# Side-chain replacements in a minibinder against a PepSY domain-containing protein

The starting design was an 89-residue minibinder, modelled with its sheet against a helix of the target, a PepSY domain-containing protein from Rhizobiaceae.

Target sequence: MAAALLLAGCQSAPESRTTARPSRQAAPADLQLICANAVVPRAAGARIRPTRSSQIDARRYSVDVDAGGRKFNCIIDTSGRVRSVRPA

Starting design: MRREIRDALERLIRRYAPGDGEQLNVSEEEARALYEAALEADPARRRLAAGRQVFAFRFRDKSGREYEIAALIVRRGDSLSADFMIPRQ

Backbone model:
Amino acid sequence: MAAALLLAGCQSAPESRTTARPSRQAAPADLQLICANAVVPRAAGARIRPTRSSQIDARRYSVDVDAGGRKFNCIIDTSGRVRSVRPA
Amino acid sequence: MRREIRDALERLIRRYAPGDGEQLNVSEEEARALYEAALEADPARRRLAAGRQVFAFRFRDKSGREYEIAALIVRRGDSLSADFMIPRQ
Repeated sequence: MAAALLLAGCQSAPESRTTARPSRQAAPADLQLICANAVVPRAAGARIRPTRSSQIDARRYSVDVDAGGRKFNCIIDTSGRVRSVRPA
Repeated sequence: MRREIRDALERLIRRYAPGDGEQLNVSEEEARALYEAALEADPARRRLAAGRQVFAFRFRDKSGREYEIAALIVRRGDSLSADFMIPRQ
């Protein structure tokens, strides 16, 4: 279900590893920036902007990144390691 | 947070047009302000000796508006550079 949860402060002791339902649990800002930076070599100087992200399991986030209209998907560990960057 | 750093961050945020979430490369002075702010926000955080590190911290401007800021800081010898972002949402 795509219910929008506006949890500005991730308050609930985040046992977020069960379902990939953490709908709209955006990645922390540092992880989004790491993903954006990983897209830079593919961007040809275009503006880079993370557009959405979600936690897909206990250790990984998916971050969608727009670069001048081209879309990429970045998979990143909670530790900050980029696992993949692919055209979306 | 020191006033000079706060003022520098406020100028940067105004120039950034926050709602867009775009990654921005900044001047060395701005990178230094971001770095110092990040260290003040988390005193346990280790200073960057060399290379690169990503920081995130909260910043409250004079009007009371709060931002979650991310910065990738790169240190090369005596110089600093940074990419800056305020993610959308």

Binder strand residues V54, A56, E68, A70, M85 and P87 covered the target helix between A29 and I34. A binder loop met the neighbouring target strand, where Q23 formed a backbone hydrogen bond with target I48, flanked by salt bridges from D20 to target R49 and from E22 to target R47.

All structures and outcomes were predicted by computation, and none was measured. Each trial modified the incumbent, the best design so far, and only improvements were carried forward. Residues belong to the binder unless assigned to the target.

## A49F+D83F

In the sheet, A49 had no stable target contact, while D83 hydrogen-bonded to target N37. With both replaced by phenylalanine, the target was predicted to be engaged better, and the variant became the incumbent. F49 lay against target I34, N37 and A38, whereas F83 only grazed the helix. Added nonpolar burial may have outweighed the lost hydrogen bond.

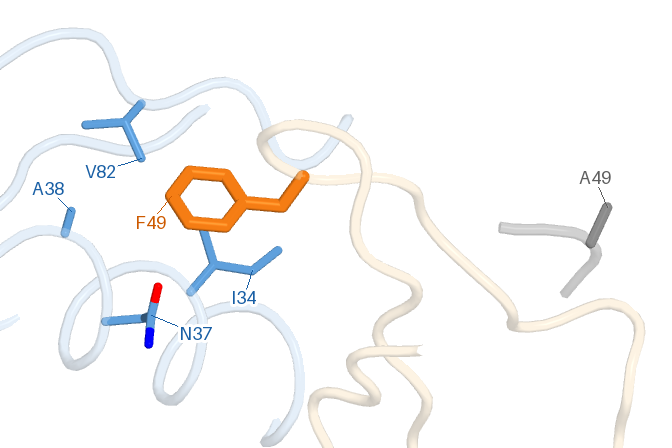
A49F near target I34, N37, A38 and V82 (blue), with the old side chain (gray) overlaid in the pose of the new (orange). Each close-up shows one of several predicted models, with close polar atoms joined by dashes; the text goes by what most predictions agree on, which may be fewer bonds.

## E22K+E68R

These replacements reversed the charges of loop residue E22, paired with target R47, and strand residue E68, against target A29. Checked computationally, they looked like a severe downgrade. No reliable pose emerged, possibly because lysine repelled the target's arginines.

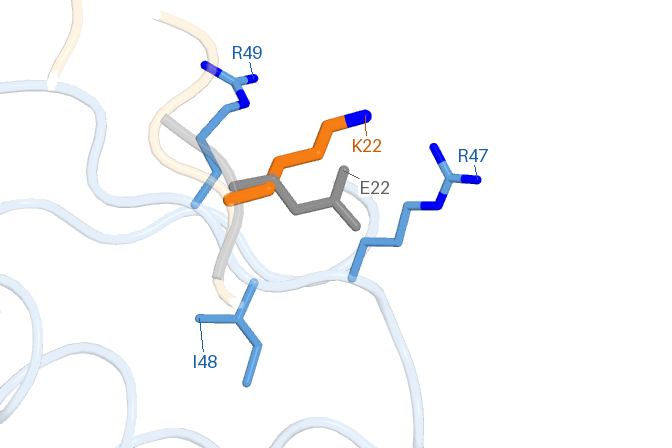
E22K superposed on the earlier pose, beside target R47, I48 and R49.

## R47Y+A70I

Strand residue R47 formed a salt bridge with target D30 and hydrogen bonds to the target backbone at T78 and S79; A70 rested on target A29 and L33. Placed in the incumbent, the pair shifted predicted binding very unfavorably. The binder moved, Y47 scarcely reached target D30, and I70 met target D30 and L33. Lost polar anchoring and crowding were both plausible causes.

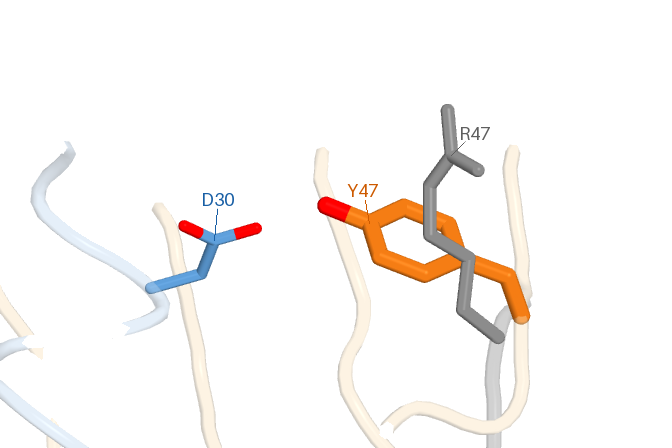
R47Y near target D30, with the old binder superposed on the new pose.

## Q23Y+P43E

Of these loop residues, Q23 touched target L33 and I48, while P43 had no lasting contact. Predicted binding was likely better than the incumbent's, and both replacements were kept. Y23 preserved the backbone bond, lay across target L33, A36, N37, V40 and I48, and hydrogen-bonded to target N37. Since E43 made no stable contact, filling this largely nonpolar patch was the likelier explanation.

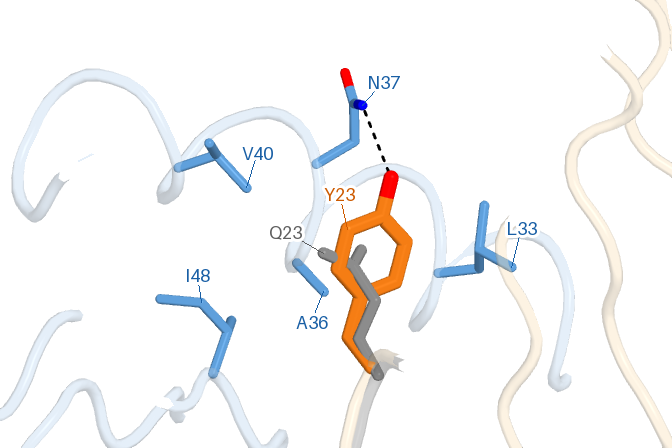
Q23Y among target L33, A36, N37, V40 and I48.

## I13V+L48E

Neither I13, in the first helix, nor L48, in the second strand, consistently touched the target. Introduced together, the replacements were a major setback for predicted binding. No dependable pose remained to explain this, although a charge at 48 might have disturbed the binder's fold.

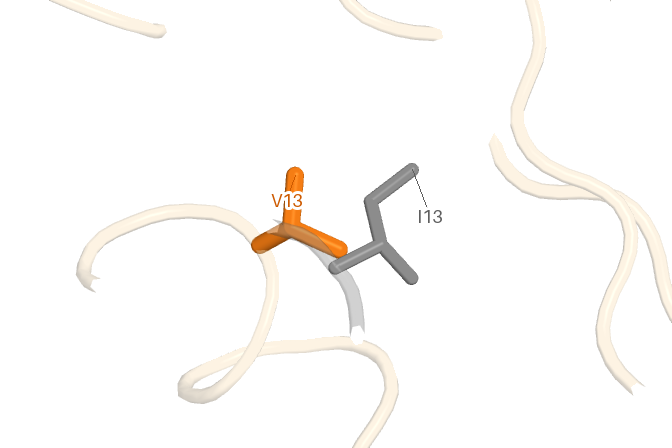
I13V superposed on the earlier pose, with no target residue nearby.

## G19E+L24F+P87Q

Loop residue G19 and strand residue L24 lacked stable contacts, while P87, on the last strand, rested on target A29 and Q32. With these replacements in place, modelled engagement was far worse. E19 paired with target R49, D20 lost its bridges to target R47 and R49, and Q87 only brushed target Q32. F24 remained off the interface but may have disturbed the adjoining loop.

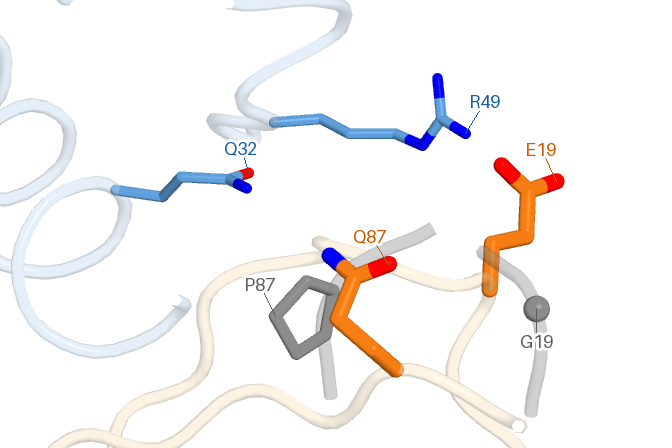
P87Q and G19E near target Q32 and R49, with the old binder superposed on the new pose.

## G19E+V26A+P87Q

G19E and P87Q were next combined with V26A, at another first-strand position outside the interface. In the computation this looked like an upgrade, and all three were carried forward. Q87 hydrogen-bonded to target Q32, and D20 and E22 gained interactions with target R49, although E19 and A26 held no target contact. The contrast with the preceding trial suggested that L24F had hurt, V26A had helped, or both.

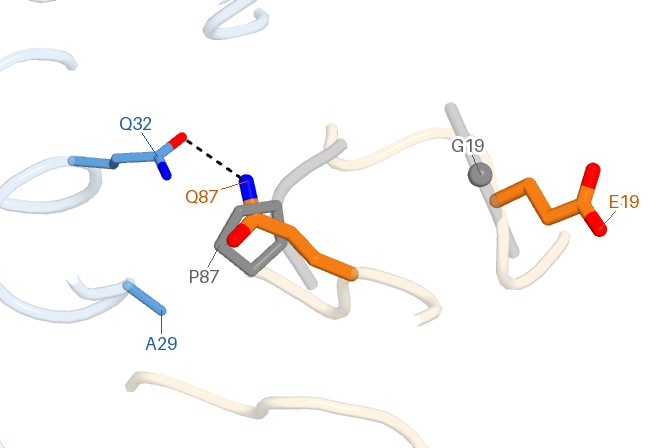
P87Q and G19E, shown with target A29 and Q32.

## E22F+R45H

E22 now formed a salt bridge with target R49, as strand residue R45 did with target D30. Replacing both left predicted binding about where it was. F22 lay against target R47 and R49, and H45 hardly reached target D30. A new bridge from E19 to target R47 may have helped compensate.

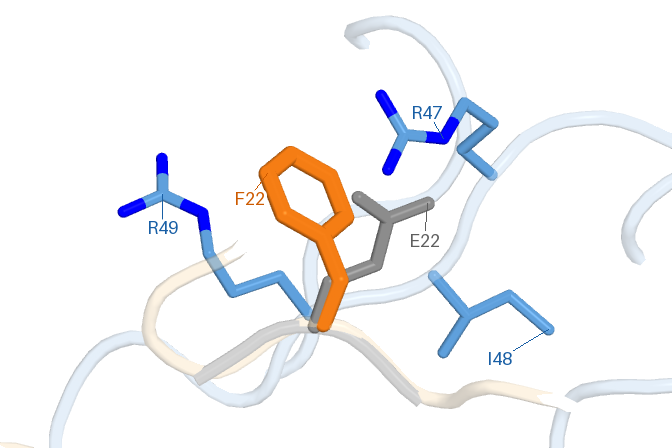
E22F beside target R47, I48 and R49.

## Y23F+F49L

Y23 filled the patch between target helix and strand, and F49 covered target I34 and N37. The variant's predicted binding was likely equal to the incumbent's. F23 retained the packing without the hydrogen bond to target N37, and L49 still touched target I34, suggesting that neither the hydroxyl at 23 nor the ring at 49 was essential.

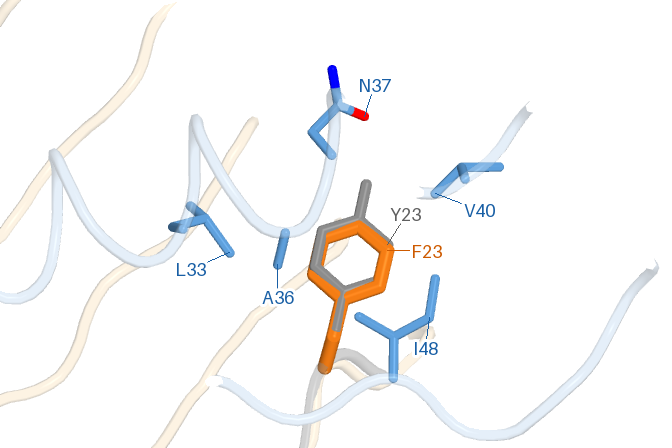
Y23F among target L33, A36, N37, V40 and I48.

## R45N+A70F+F83R

In the sheet, R45 contacted target P28 and D30, A70 faced target A29 and L33, and F83 grazed target L33. Together the replacements were a large setback for computed binding. N45 lost contact, F70 met target A29 and D30, and R83 reached target V40. Bulk at 70 and lost salt bridges probably contributed.

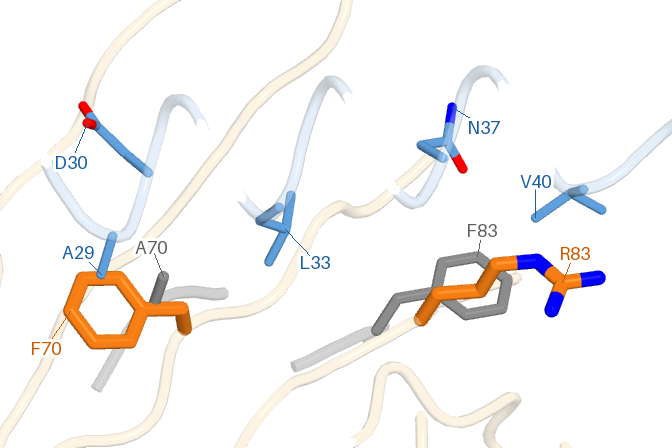
A70F and F83R with target A29, D30, L33, N37 and V40.

## G21Q+R45Y+A70Y

Loop residue G21, which skimmed target R49 and P50, was replaced alongside the helix-facing R45 and A70. With these changes, the target was predicted to be engaged far less well. Y45 hydrogen-bonded to target D30, but the binder shifted and Y23 lost target N37. Y70, against target A29 and D30, may have wedged the sheet out of position.

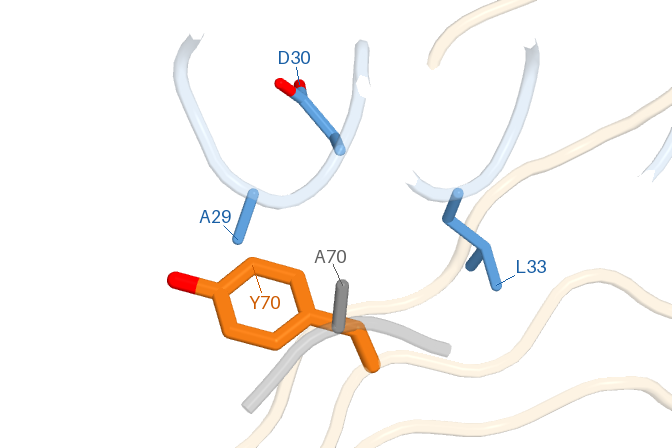
A70Y beside target A29, D30 and L33.

## Y23R+R47Q+Q87M

Y23 occupied its patch, R47 bridged to target D30, and Q87 bonded to target Q32. Checked computationally, replacing them looked neutral. R23 reproduced the tyrosine's contacts, presumably through its long aliphatic stem and polar tip. Q47 lay against target D30, L31 and I34, and M87 against target A29 and Q32, perhaps offsetting lost polar bonds.

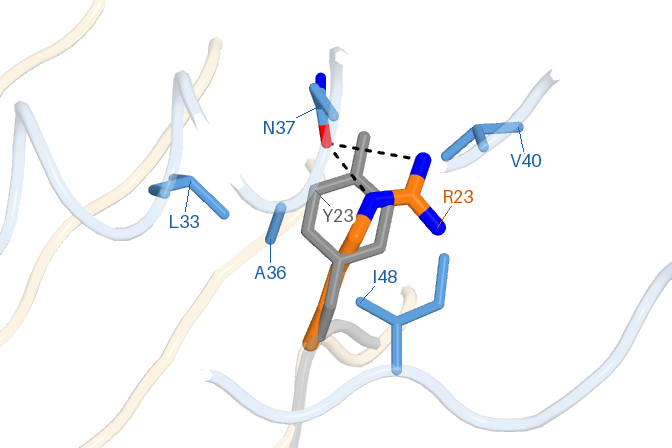
Y23R among target L33, A36, N37, V40 and I48.

## Y23H+L72Y

Y23 lay against target L33 and N37, which strand residue L72 only brushed. Placed in the incumbent, the pair shifted predicted binding unfavorably. Y72 reached both target residues, but H23 packed against only target A36 and I48. Because H23 kept the tyrosine's hydrogen bonds, reduced nonpolar coverage was a plausible cause.

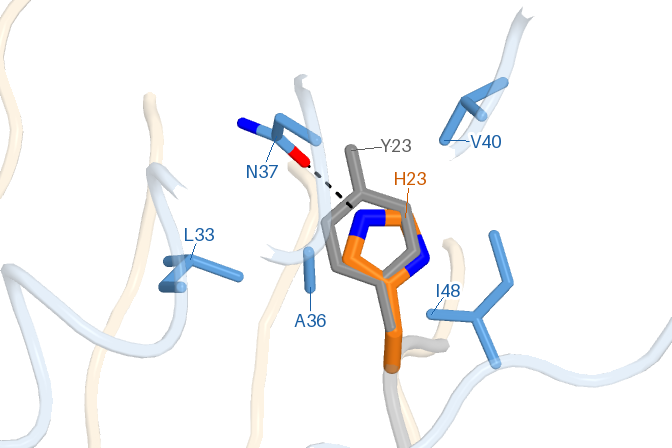
Y23H among target L33, A36, N37, V40 and I48.

## A70L+L72Y

On the fourth strand, A70 sat against target A29 and L33, beside the lightly engaged L72. Predicted binding for the pair was likely far worse than the incumbent's. Y72 again reached target L33 and N37, but the binder moved, L70 touched only target A29, and Y23 lost target N37. Crowding at 70 again seemed likely.

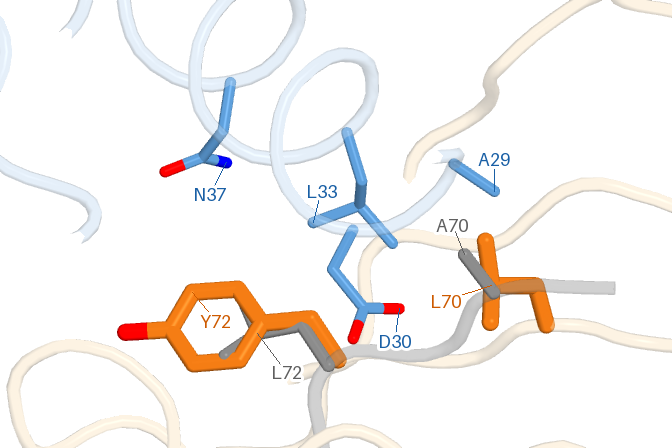
A70L and L72Y with target A29, D30, L33 and N37.

## E22M+Y23R+F84W

E22 contacted target R47 and R49, Y23 paired with target I48, and strand residue F84 grazed target L33. Introduced together, the replacements were a severe setback for modelled binding. M22 took over the backbone bond and much of the patch, leaving binder R23 near the like-charged target R47. The loop had apparently slipped by one residue, which Y23R had not caused earlier.

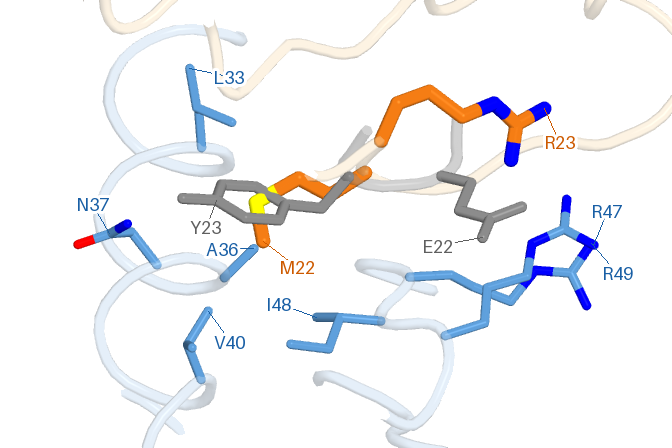
E22M and Y23R with target L33, A36, N37, V40 and R47 to R49.

## F49A+E68V

F49 covered target I34 and N37, and E68 touched target A29. With both shortened, the target was predicted to be engaged about as well as before. A49 still met target I34, while V68 scarcely reached target A29. New contacts from V54 to target I34 and L72 to target N37 may have substituted for the ring.

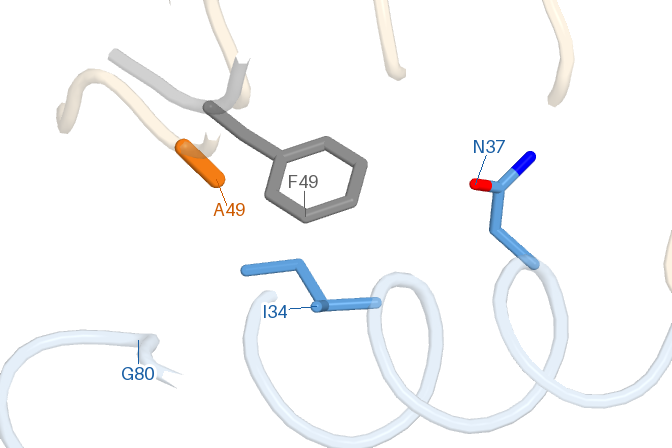
F49A near target I34, N37 and G80.

## R45F+F49M+A70Q

R45, F49 and A70 lined the target helix at D30, I34 and L33, respectively. In the computation, replacing them looked like a steep downgrade. The binder shifted, M49 reached target D30, L31, I34 and G80, and F45 and Q70 made only glancing contact. A lost salt bridge and enlargement at 70 could each have been responsible.

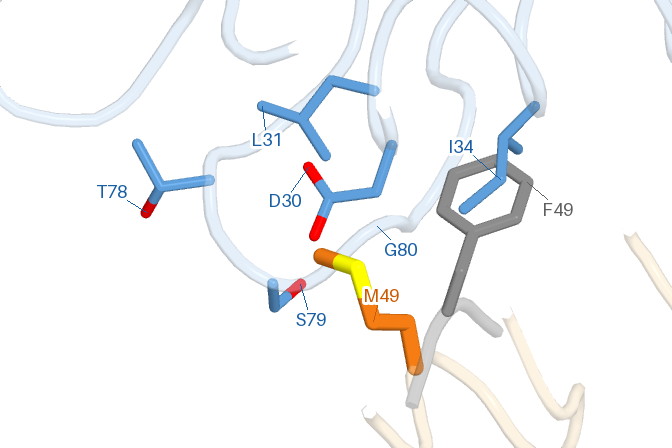
F49M near target D30, L31, I34 and T78 to G80, with the old binder superposed on the new pose.

## Y23V+Q87A

Y23 spanned the patch from target L33 to I48, and Q87 bonded to target Q32. Shortening both shifted predicted binding very unfavorably. No trustworthy pose emerged; valine was probably too short for the patch, although Q87A may have contributed.

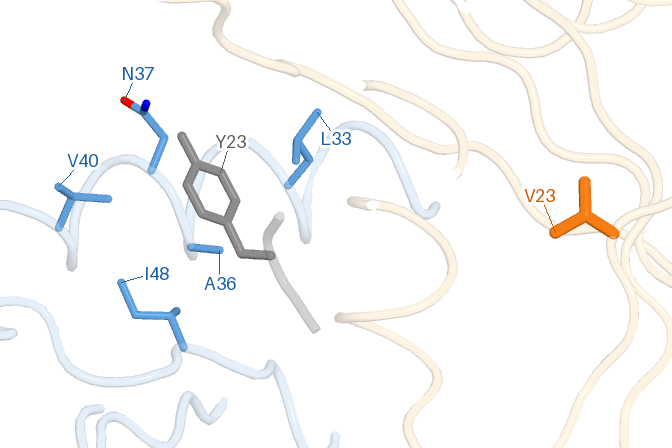
Y23V superposed on the earlier pose, among target L33, A36, N37, V40 and I48.

## A49F+D83F+Q23Y+P43E+G19E+V26A+P87Q

The best design combined these replacements and was predicted to bind far better than the start, with a confidently modelled interface.

Final design: MRREIRDALERLIRRYAPEDGEYLNASEEEARALYEAALEADEARRRLFAGRQVFAFRFRDKSGREYEIAALIVRRGDSLSAFFMIQRQ

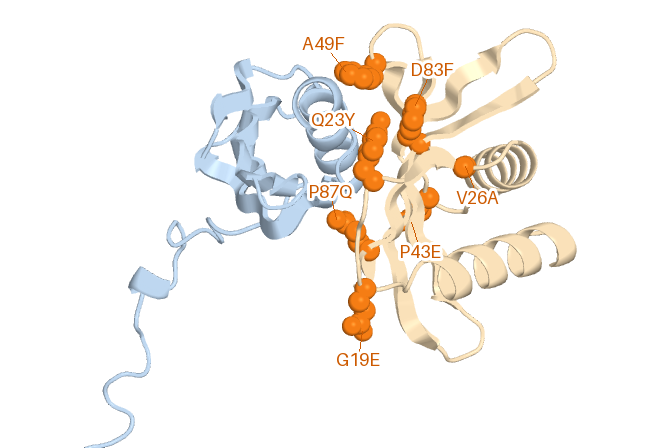
The final complex, with the target pale blue, the binder pale orange and replaced side chains as orange spheres.

The predictions favored a large side chain at binder position 23, covering target L33, A36, N37, V40 and I48 while its backbone paired with target I48. Tyrosine, phenylalanine and, in one context, arginine served; variants with histidine or valine fared worse. Beside it, acidic D20 and E22 complemented target R49, although phenylalanine at 22 was tolerated.

On the sheet, the favored design placed R45 and R47 against target D30, M85 over target Q32, L33 and P50, and Q87 beside target Q32. Positions 45, 47, 68 and 87 accepted some alternatives, and 49 accepted nonpolar residues of several sizes against target I34. Position 70 appeared to need a small side chain, since every enlargement, though never tested alone, accompanied a large predicted loss. The predictions also argued, more tentatively, against lysine at 22, phenylalanine at 24 and glutamate at 48.